Side-chain substitutions in a nanobody against a DUF2922 protein

The target was a DUF2922 domain-containing protein from Bacillaceae, possibly a single domain of it.

Target sequence: MKTLELIFLNEMGRQAKLVVDEPREDVTEAEITSAMDAIIASGVFTTNGGNYVTKHSAKVIERTETVFEMAE

Starting nanobody, numbered sequentially along the chain like the target: QVQLVESGGGLVQAGGSLRLSCAASGSDSFLVIMGWYRQAPGKERELVAAILSERHVQYADSVKGRFTISRDNAKNTVYLQMNSLKPEDTAVYYCNFLAVGRDDGRVRPPDYWGKGTPVTVSS

Modelled complex:
């Protein structure tokens, strides 16, 4: 399972992130930059430290799990 | 490009429930924020709820605990479950998609709005 983390600075200068599950495999830096700019401009999401105002970074994280079922 | 179809509005008594849905077609965006707004007569349109994912939702204070936004990515559909409805919830409800795709080159993606579905809550 892959996730894309979009990391912003809020109005207090603190990091805050939005997480996108299962991002498109061929997503580009340009598309990510455009998405983060659109999120800032929209003002839809807010944090305890205010709205998102600055793009900080973005990263793709891949997580794999192996489950061991413990029957009773 | 993107066409939005809203449904689920109507007349309901206070304390009742409604579920709104809004399906989109024609989108190839990599990221979509789906939302519901409402506009009562004589008032400005206000955000009711928005969703990027199950982990990232936003609600207006006036609806927290009563309304739940959700999405079905396979159907490209956003839902608004409205419980414990009050007369002050009476409004036209609009769905909105903020979509980001590779194909238009814009710094800011275009917004898409539905035509609205009226909700009336009687006392």
């Amino acid at each position: 399972m892959k996730t894309l983390e979009l990391i912003f600075l809020n109005e207090m200068g603190r990091q805050a992130k939005l997480v996108v599950d299962e991002p498109r495999e061929d997503v580009t830096e340009a598309e990510i930059t455009s998405a983060m700019d659109a999120i800032i401009a929209s003002g839809v999401f807010t944090t305890n430290g205010g709205n998102y105002v600055t793009k900080h970074s973005a990263k793709v994280i891949e997580r794999t799990e192996t489950v061991f079922e413990m029957a009773e | 490009q993107v066409q939005l179809v809203e449904s689920g509005g109507g007349l309901v008594q206070a304390g009742g429930s409604l579920r709104l849905s809004c399906a989109a077609s024609g989108s190839d965006s990599f990221l979509v924020i789906m939302g519901w707004y409402r506009q009562a007569p004589g008032k400005e349109r206000e955000l009711v709820a928005a969703i990027l994912s199950e982990r990232h939702v936003q609600y207006a204070d006036s609806v927290k605990g009563r309304f739940t936004i959700s999405r079905d990515n396979a159907k490209n559909t956003v839902y608004l479950q409205m419980n414990s409805l009050k007369p002050e919830d009476t409004a036209v409800y609009y769905c909105n998609f903020l979509a980001v795709g590779r194909d238009d080159g814009r710094v800011r993606p275009p917004d898409y709005w539905g035509k609205g579905t009226p909700v009336t809550v009687s006392s």

All structures and binding effects described here were predicted by models, and none should be taken as an experimental finding.

The first variant carried F30L in the binder's CDR1, and its predicted affinity was essentially unchanged. The phenylalanine had rested on target L4, V27, E31, I32 and A35, whereas leucine reached only E31. Binder V32 picked up target A35 and I39, and binder L52 also reached I39, although binder Q58 lost its hydrogen bond to the backbone of target T46. The new packing may have compensated for the missing ring. The starting design remained the baseline, the best design so far.

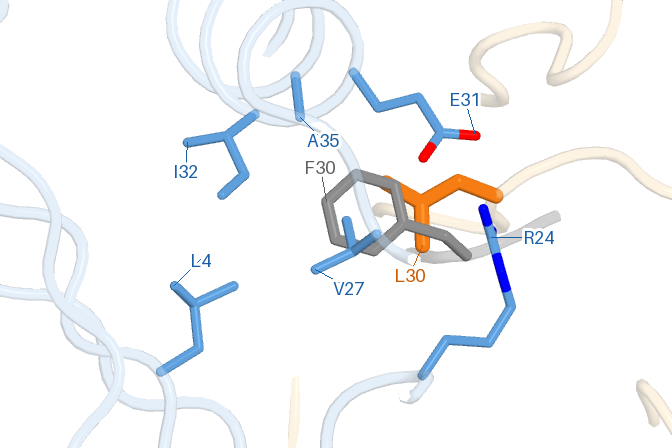
F30L near target L4, V27, E31, I32 and A35, with the old side chain gray, the new one orange and target residues blue. Throughout, dashed lines are the polar contacts of just the one model drawn; only those that persist from model to model count as bonds in the text.

The binder bearing F30N in CDR1 and R102I in CDR3 was predicted to stick to the target less well than the baseline. Asparagine put a polar group in place of a ring on a largely hydrophobic patch, and isoleucine removed the charge behind a salt bridge to target D26. The complex could not be modelled reliably, and the loss could not be assigned to either substitution alone. Neither was kept.

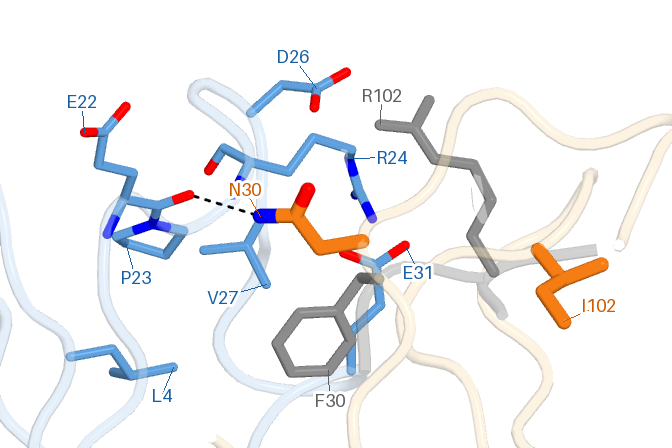
F30N and R102I, with target L4, R24, D26, V27 and E31.

With L52F in CDR2, the binder was expected to grip the target about as well as before. Leucine had contacted target L18 and F45, and the larger ring added L6, V19, V20 and I39. CDR3 also gained contacts with target E31 and S34. The hydrophobic surface evidently had room for an aromatic side chain, but the extra contacts brought no clear predicted benefit, and leucine stayed.

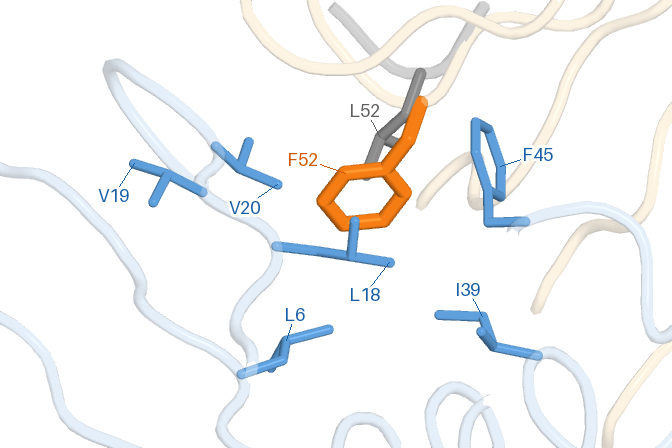
L52F among target L6, L18, V19, V20, I39 and F45.

With L52M, computed binding came out about equal to the baseline. The flexible methionine kept target L18 but lost F45. Together with the phenylalanine result, this suggested that the exact shape of a hydrophobic side chain mattered little here. The baseline did not change.

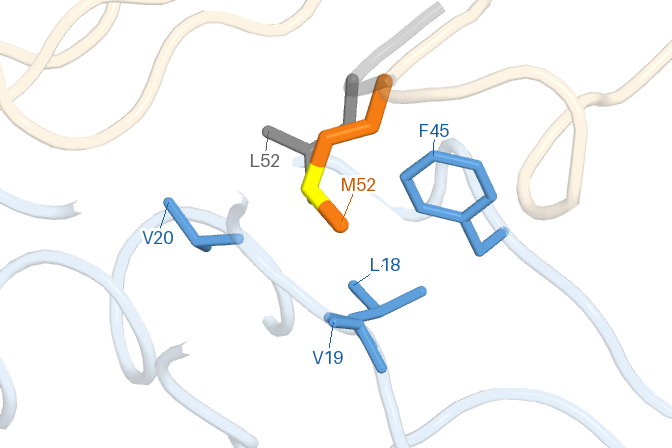
L52M beside target L18, V19, V20 and F45.

Predicted affinity fell after L52P. No trustworthy binding arrangement emerged to replace leucine's packing on target L18 and F45. Proline lacks a backbone NH and restricts the chain, so it may have distorted the stretch of CDR2 from which binder S53 and H56 hydrogen-bonded to the backbone of target V19. It was rejected.

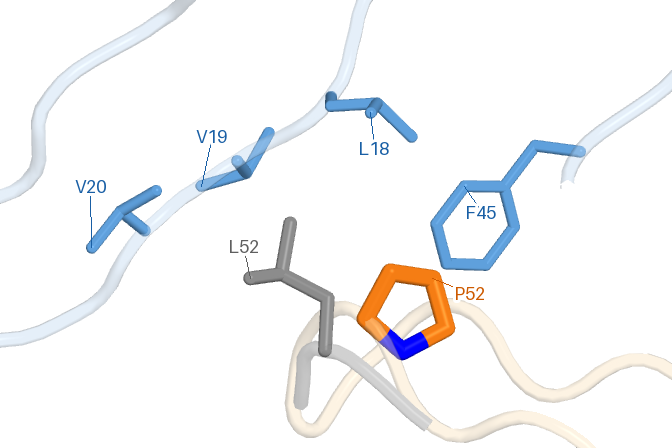
L52P overlaid on the earlier design's pose, with target L18, V19, V20 and F45.

The variant with P109T in CDR3 was predicted to hold the target better than the baseline. Proline had made no consistent contact, and threonine only grazed target S34. The gains lay elsewhere in the loop: binder R102 added a hydrogen bond to the backbone of target D26 and packing on T28, while binder V107 settled against target A30. Removing the proline probably let CDR3 adopt a better-fitting shape. This variant became the baseline.

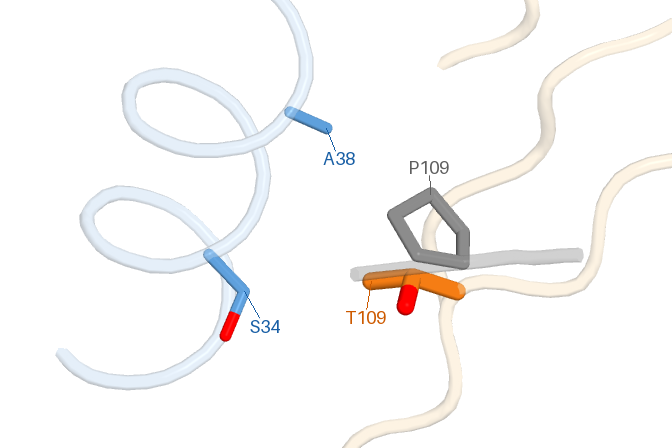
P109T near target S34 and A38.

With F30A in CDR1 and H56S in CDR2, the modelled grip on the target improved. Alanine retained only target E31 from the phenylalanine's broad patch, but neighboring binder L31 now packed on target L4 and A35. Serine gave up histidine's packing on target V19 while preserving the L18 contact and the hydrogen bond to the V19 backbone. Binder L52 lost target F45. Smaller side chains may have let the loops seat differently, though neither substitution could be credited separately. Both were carried forward.

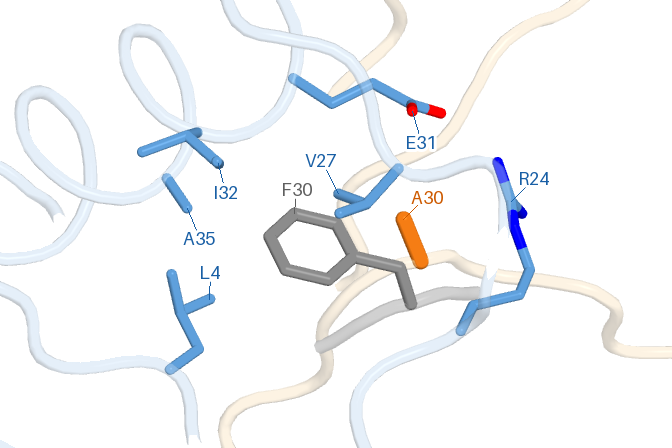
F30A with target L4, R24, V27, E31, I32 and A35.

With I33P in CDR1 and R102S in CDR3, predicted binding was weaker than for the baseline. By this stage the arginine formed salt bridges with target D26 and E31, hydrogen-bonded to both and packed on T28, while serine made no lasting contact. Proline at 33 kept target I39 but exchanged F45 for A35 and A38, and binder D28 lost its hydrogen bond to target R24. Losing the arginine's network was a plausible cause, but the proline could also have contributed. Both were discarded.

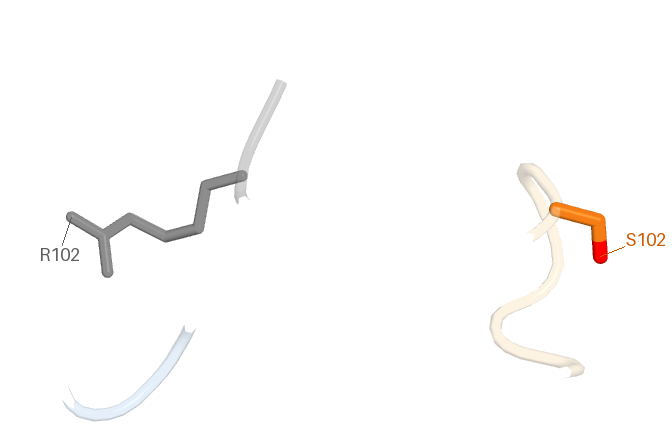
R102S, with the old binder overlaid on the new pose and no target residue near enough to draw.

Expected affinity was about the same after I33V. Valine, one carbon shorter, still reached both target I39 and F45. Elsewhere, binder V100 gained target S34, while binder L31 and Q58 lost target V20 and V44, respectively. Either branched hydrophobic residue appeared adequate, and isoleucine was retained.

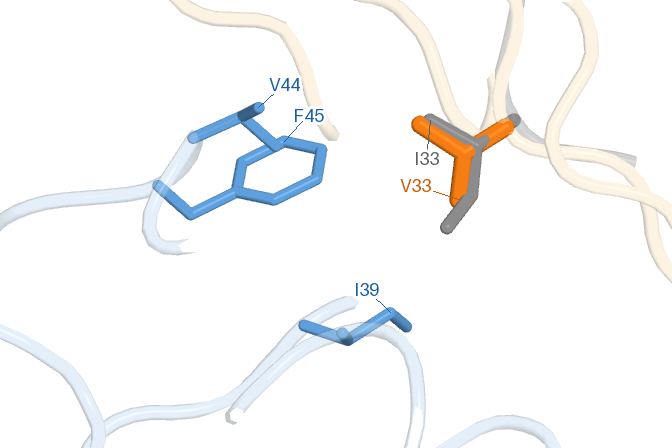
I33V next to target I39, V44 and F45.

The binder carrying V57D in CDR2 was predicted to stick about as well as the baseline. Valine and aspartate each only brushed target F45. Burying a carboxylate is usually costly, so this tolerance suggested a side chain facing mostly toward solvent. The substitution was not adopted.

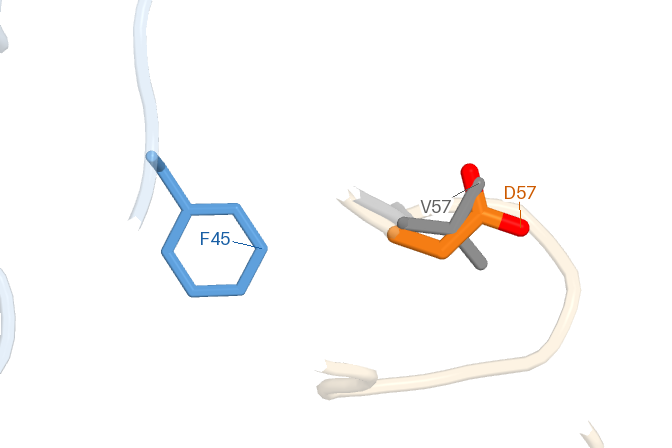
V57D near target F45.

With L31I in CDR1, the binder was predicted to grip the target more tightly. Leucine had touched target L4, V20 and A35, whereas isoleucine lay against I32 and A35, both on the target's helix. In CDR2, binder A50 gained target F45 and binder L52 gained V19, while binder R55 and Q58 lost packing on target V19 and V44, respectively. Branching nearer the backbone may have suited the helical surface and shifted the overall fit, since the gain did not come from wider contact. This became the new baseline.

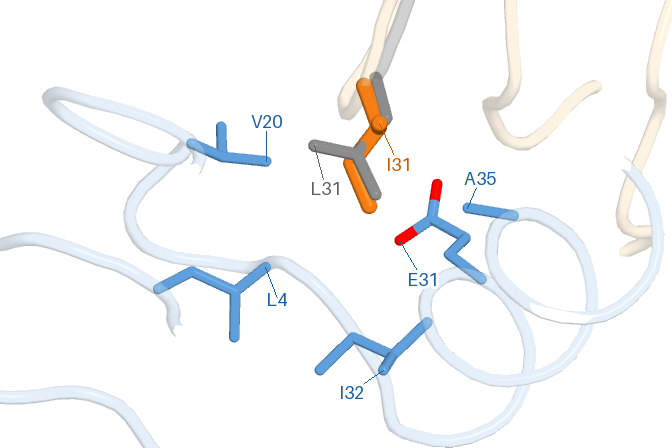
L31I with target L4, V20, E31, I32 and A35.

With S53D in CDR2, computed binding came out weaker. Serine had hydrogen-bonded to the backbone of target V19. Aspartate instead packed on target V19 and V20 and bonded to the backbone of D21, bringing its negative charge close to that residue's carboxylate. Binder A50 and L52 also lost their recently gained contacts. Charge repulsion and the loss of the original hydrogen bond probably outweighed the new interactions, and serine stayed.

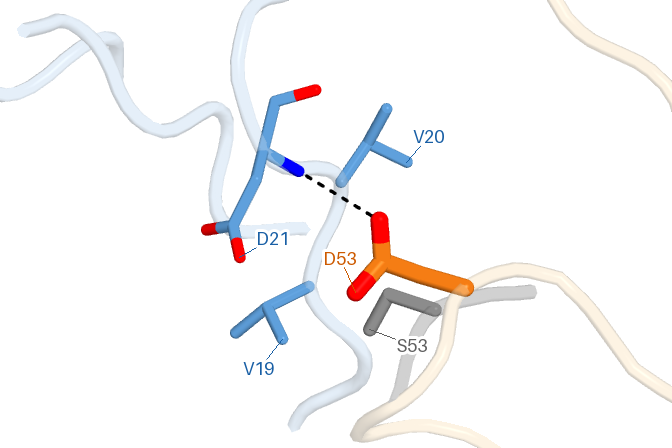
S53D beside target V19, V20 and D21.

Predicted affinity barely moved after L98I in CDR3. Leucine had only skimmed target A38, and isoleucine made similarly faint contact with A38 and S42. Binder Q58 regained target V44. Position 98 seemed too peripheral for a change of isomer to matter, and the baseline stood.

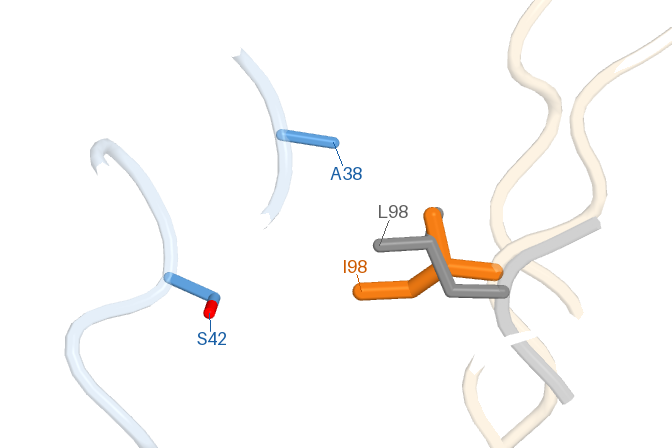
L98I near target A38 and S42.

The variant bearing A50Y in CDR2 was expected to bind less well than the baseline. Alanine's methyl group had sat against target F45, while tyrosine lost that contact and lay on V44. Binder Q58 and V100 gained packing on target V44 and S34, respectively. The space beside F45 was probably too tight for a large ring, and alanine was kept.

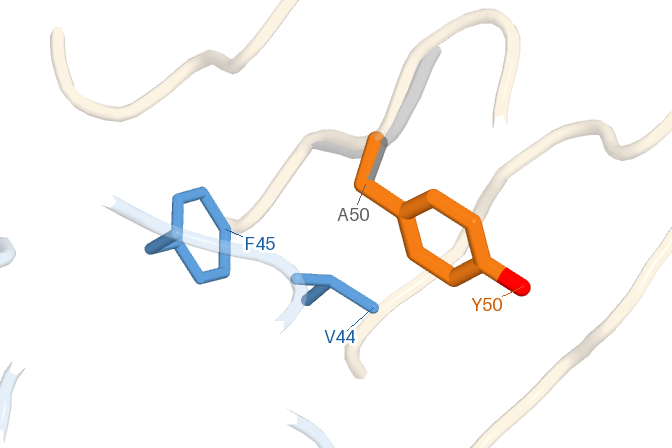
A50Y beside target V44 and F45.

With L52I, the modelled grip on the target stayed about the same. Isoleucine kept target L18 and V20 and traded V19 for F45. Binder R55 regained packing on target V19, and binder A30 touched target R24 and V27. As with phenylalanine and methionine, another hydrophobic side chain rearranged the contacts without a clear advantage, so leucine remained.

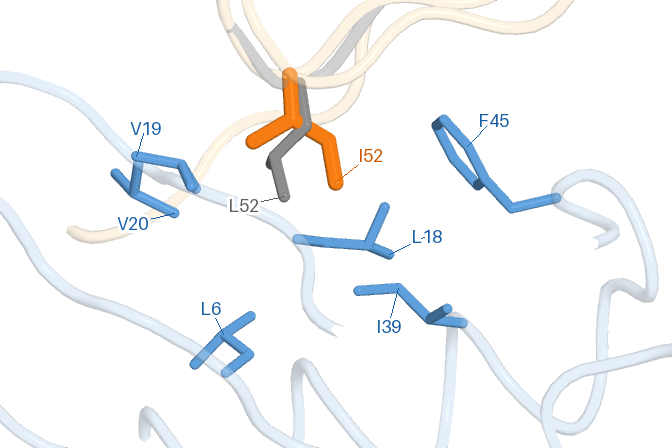
L52I among target L6, L18, V19, V20, I39 and F45.

With V57I, predicted binding was roughly level with the baseline. Isoleucine, like valine, scarcely reached target F45, and binder A50 lost its contact with that residue. This agreed with the aspartate result in placing position 57 at the edge of the interface. The substitution was not kept.

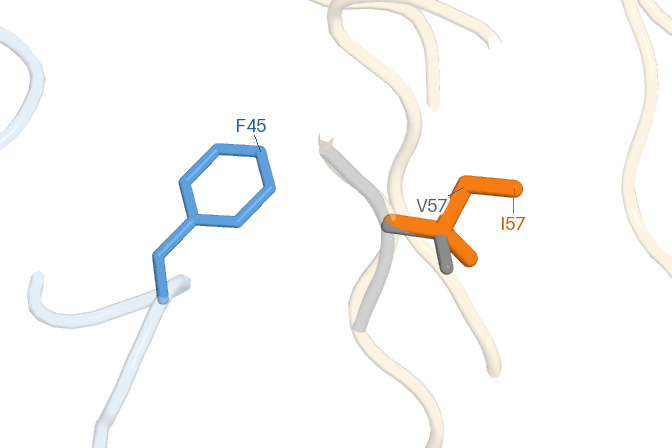
V57I near target F45.

The best design overall therefore combined F30A, L31I, H56S and P109T. It was predicted to bind far better than the starting nanobody, and its interface was modelled with confidence.

Final sequence: QVQLVESGGGLVQAGGSLRLSCAASGSDSAIVIMGWYRQAPGKERELVAAILSERSVQYADSVKGRFTISRDNAKNTVYLQMNSLKPEDTAVYYCNFLAVGRDDGRVRTPDYWGKGTPVTVSS

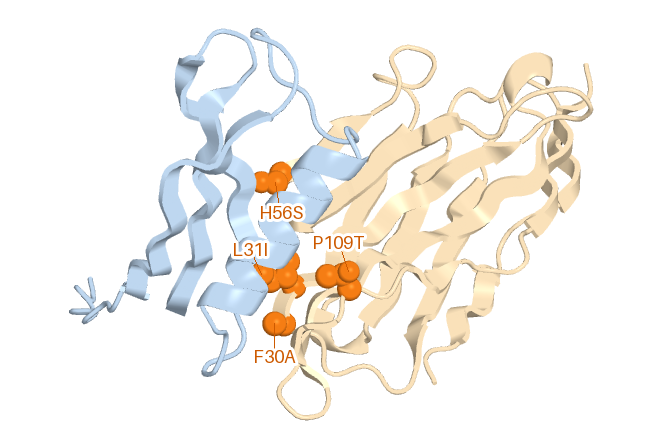
The whole final complex, with the target pale blue, the binder pale orange and the side chains that differ from the start as orange spheres.

Against this target, the predictions favored aliphatic side chains along its hydrophobic face. Isoleucine at binder position 31 lay on target I32 and A35, and isoleucine or valine at 33 covered I39 and F45. Position 50 did better with alanine than tyrosine beside target F45. Position 52, over target L18 and V20, accepted leucine, isoleucine, methionine or phenylalanine. A large ring at 30 was unnecessary, and positions 57 and 98 were indifferent to the substitutions tried.

Polar contacts bordered this packing. Serines at binder 53 and 56 hydrogen-bonded to the backbone of target V19, binder R55 paired with target D21, and binder Q58 bonded to target T46. In CDR3, V100 and V107 packed on the target's helix, and R102 engaged target D26 and E31. Threonine was favored over proline at 109, apparently for its effect on that loop. The arginine at 102 looked worth preserving, although both unfavorable variants that removed it also carried a second substitution. The predictions argued against proline at 52, a bulky ring at 50, and a negative charge at 53 next to target D21.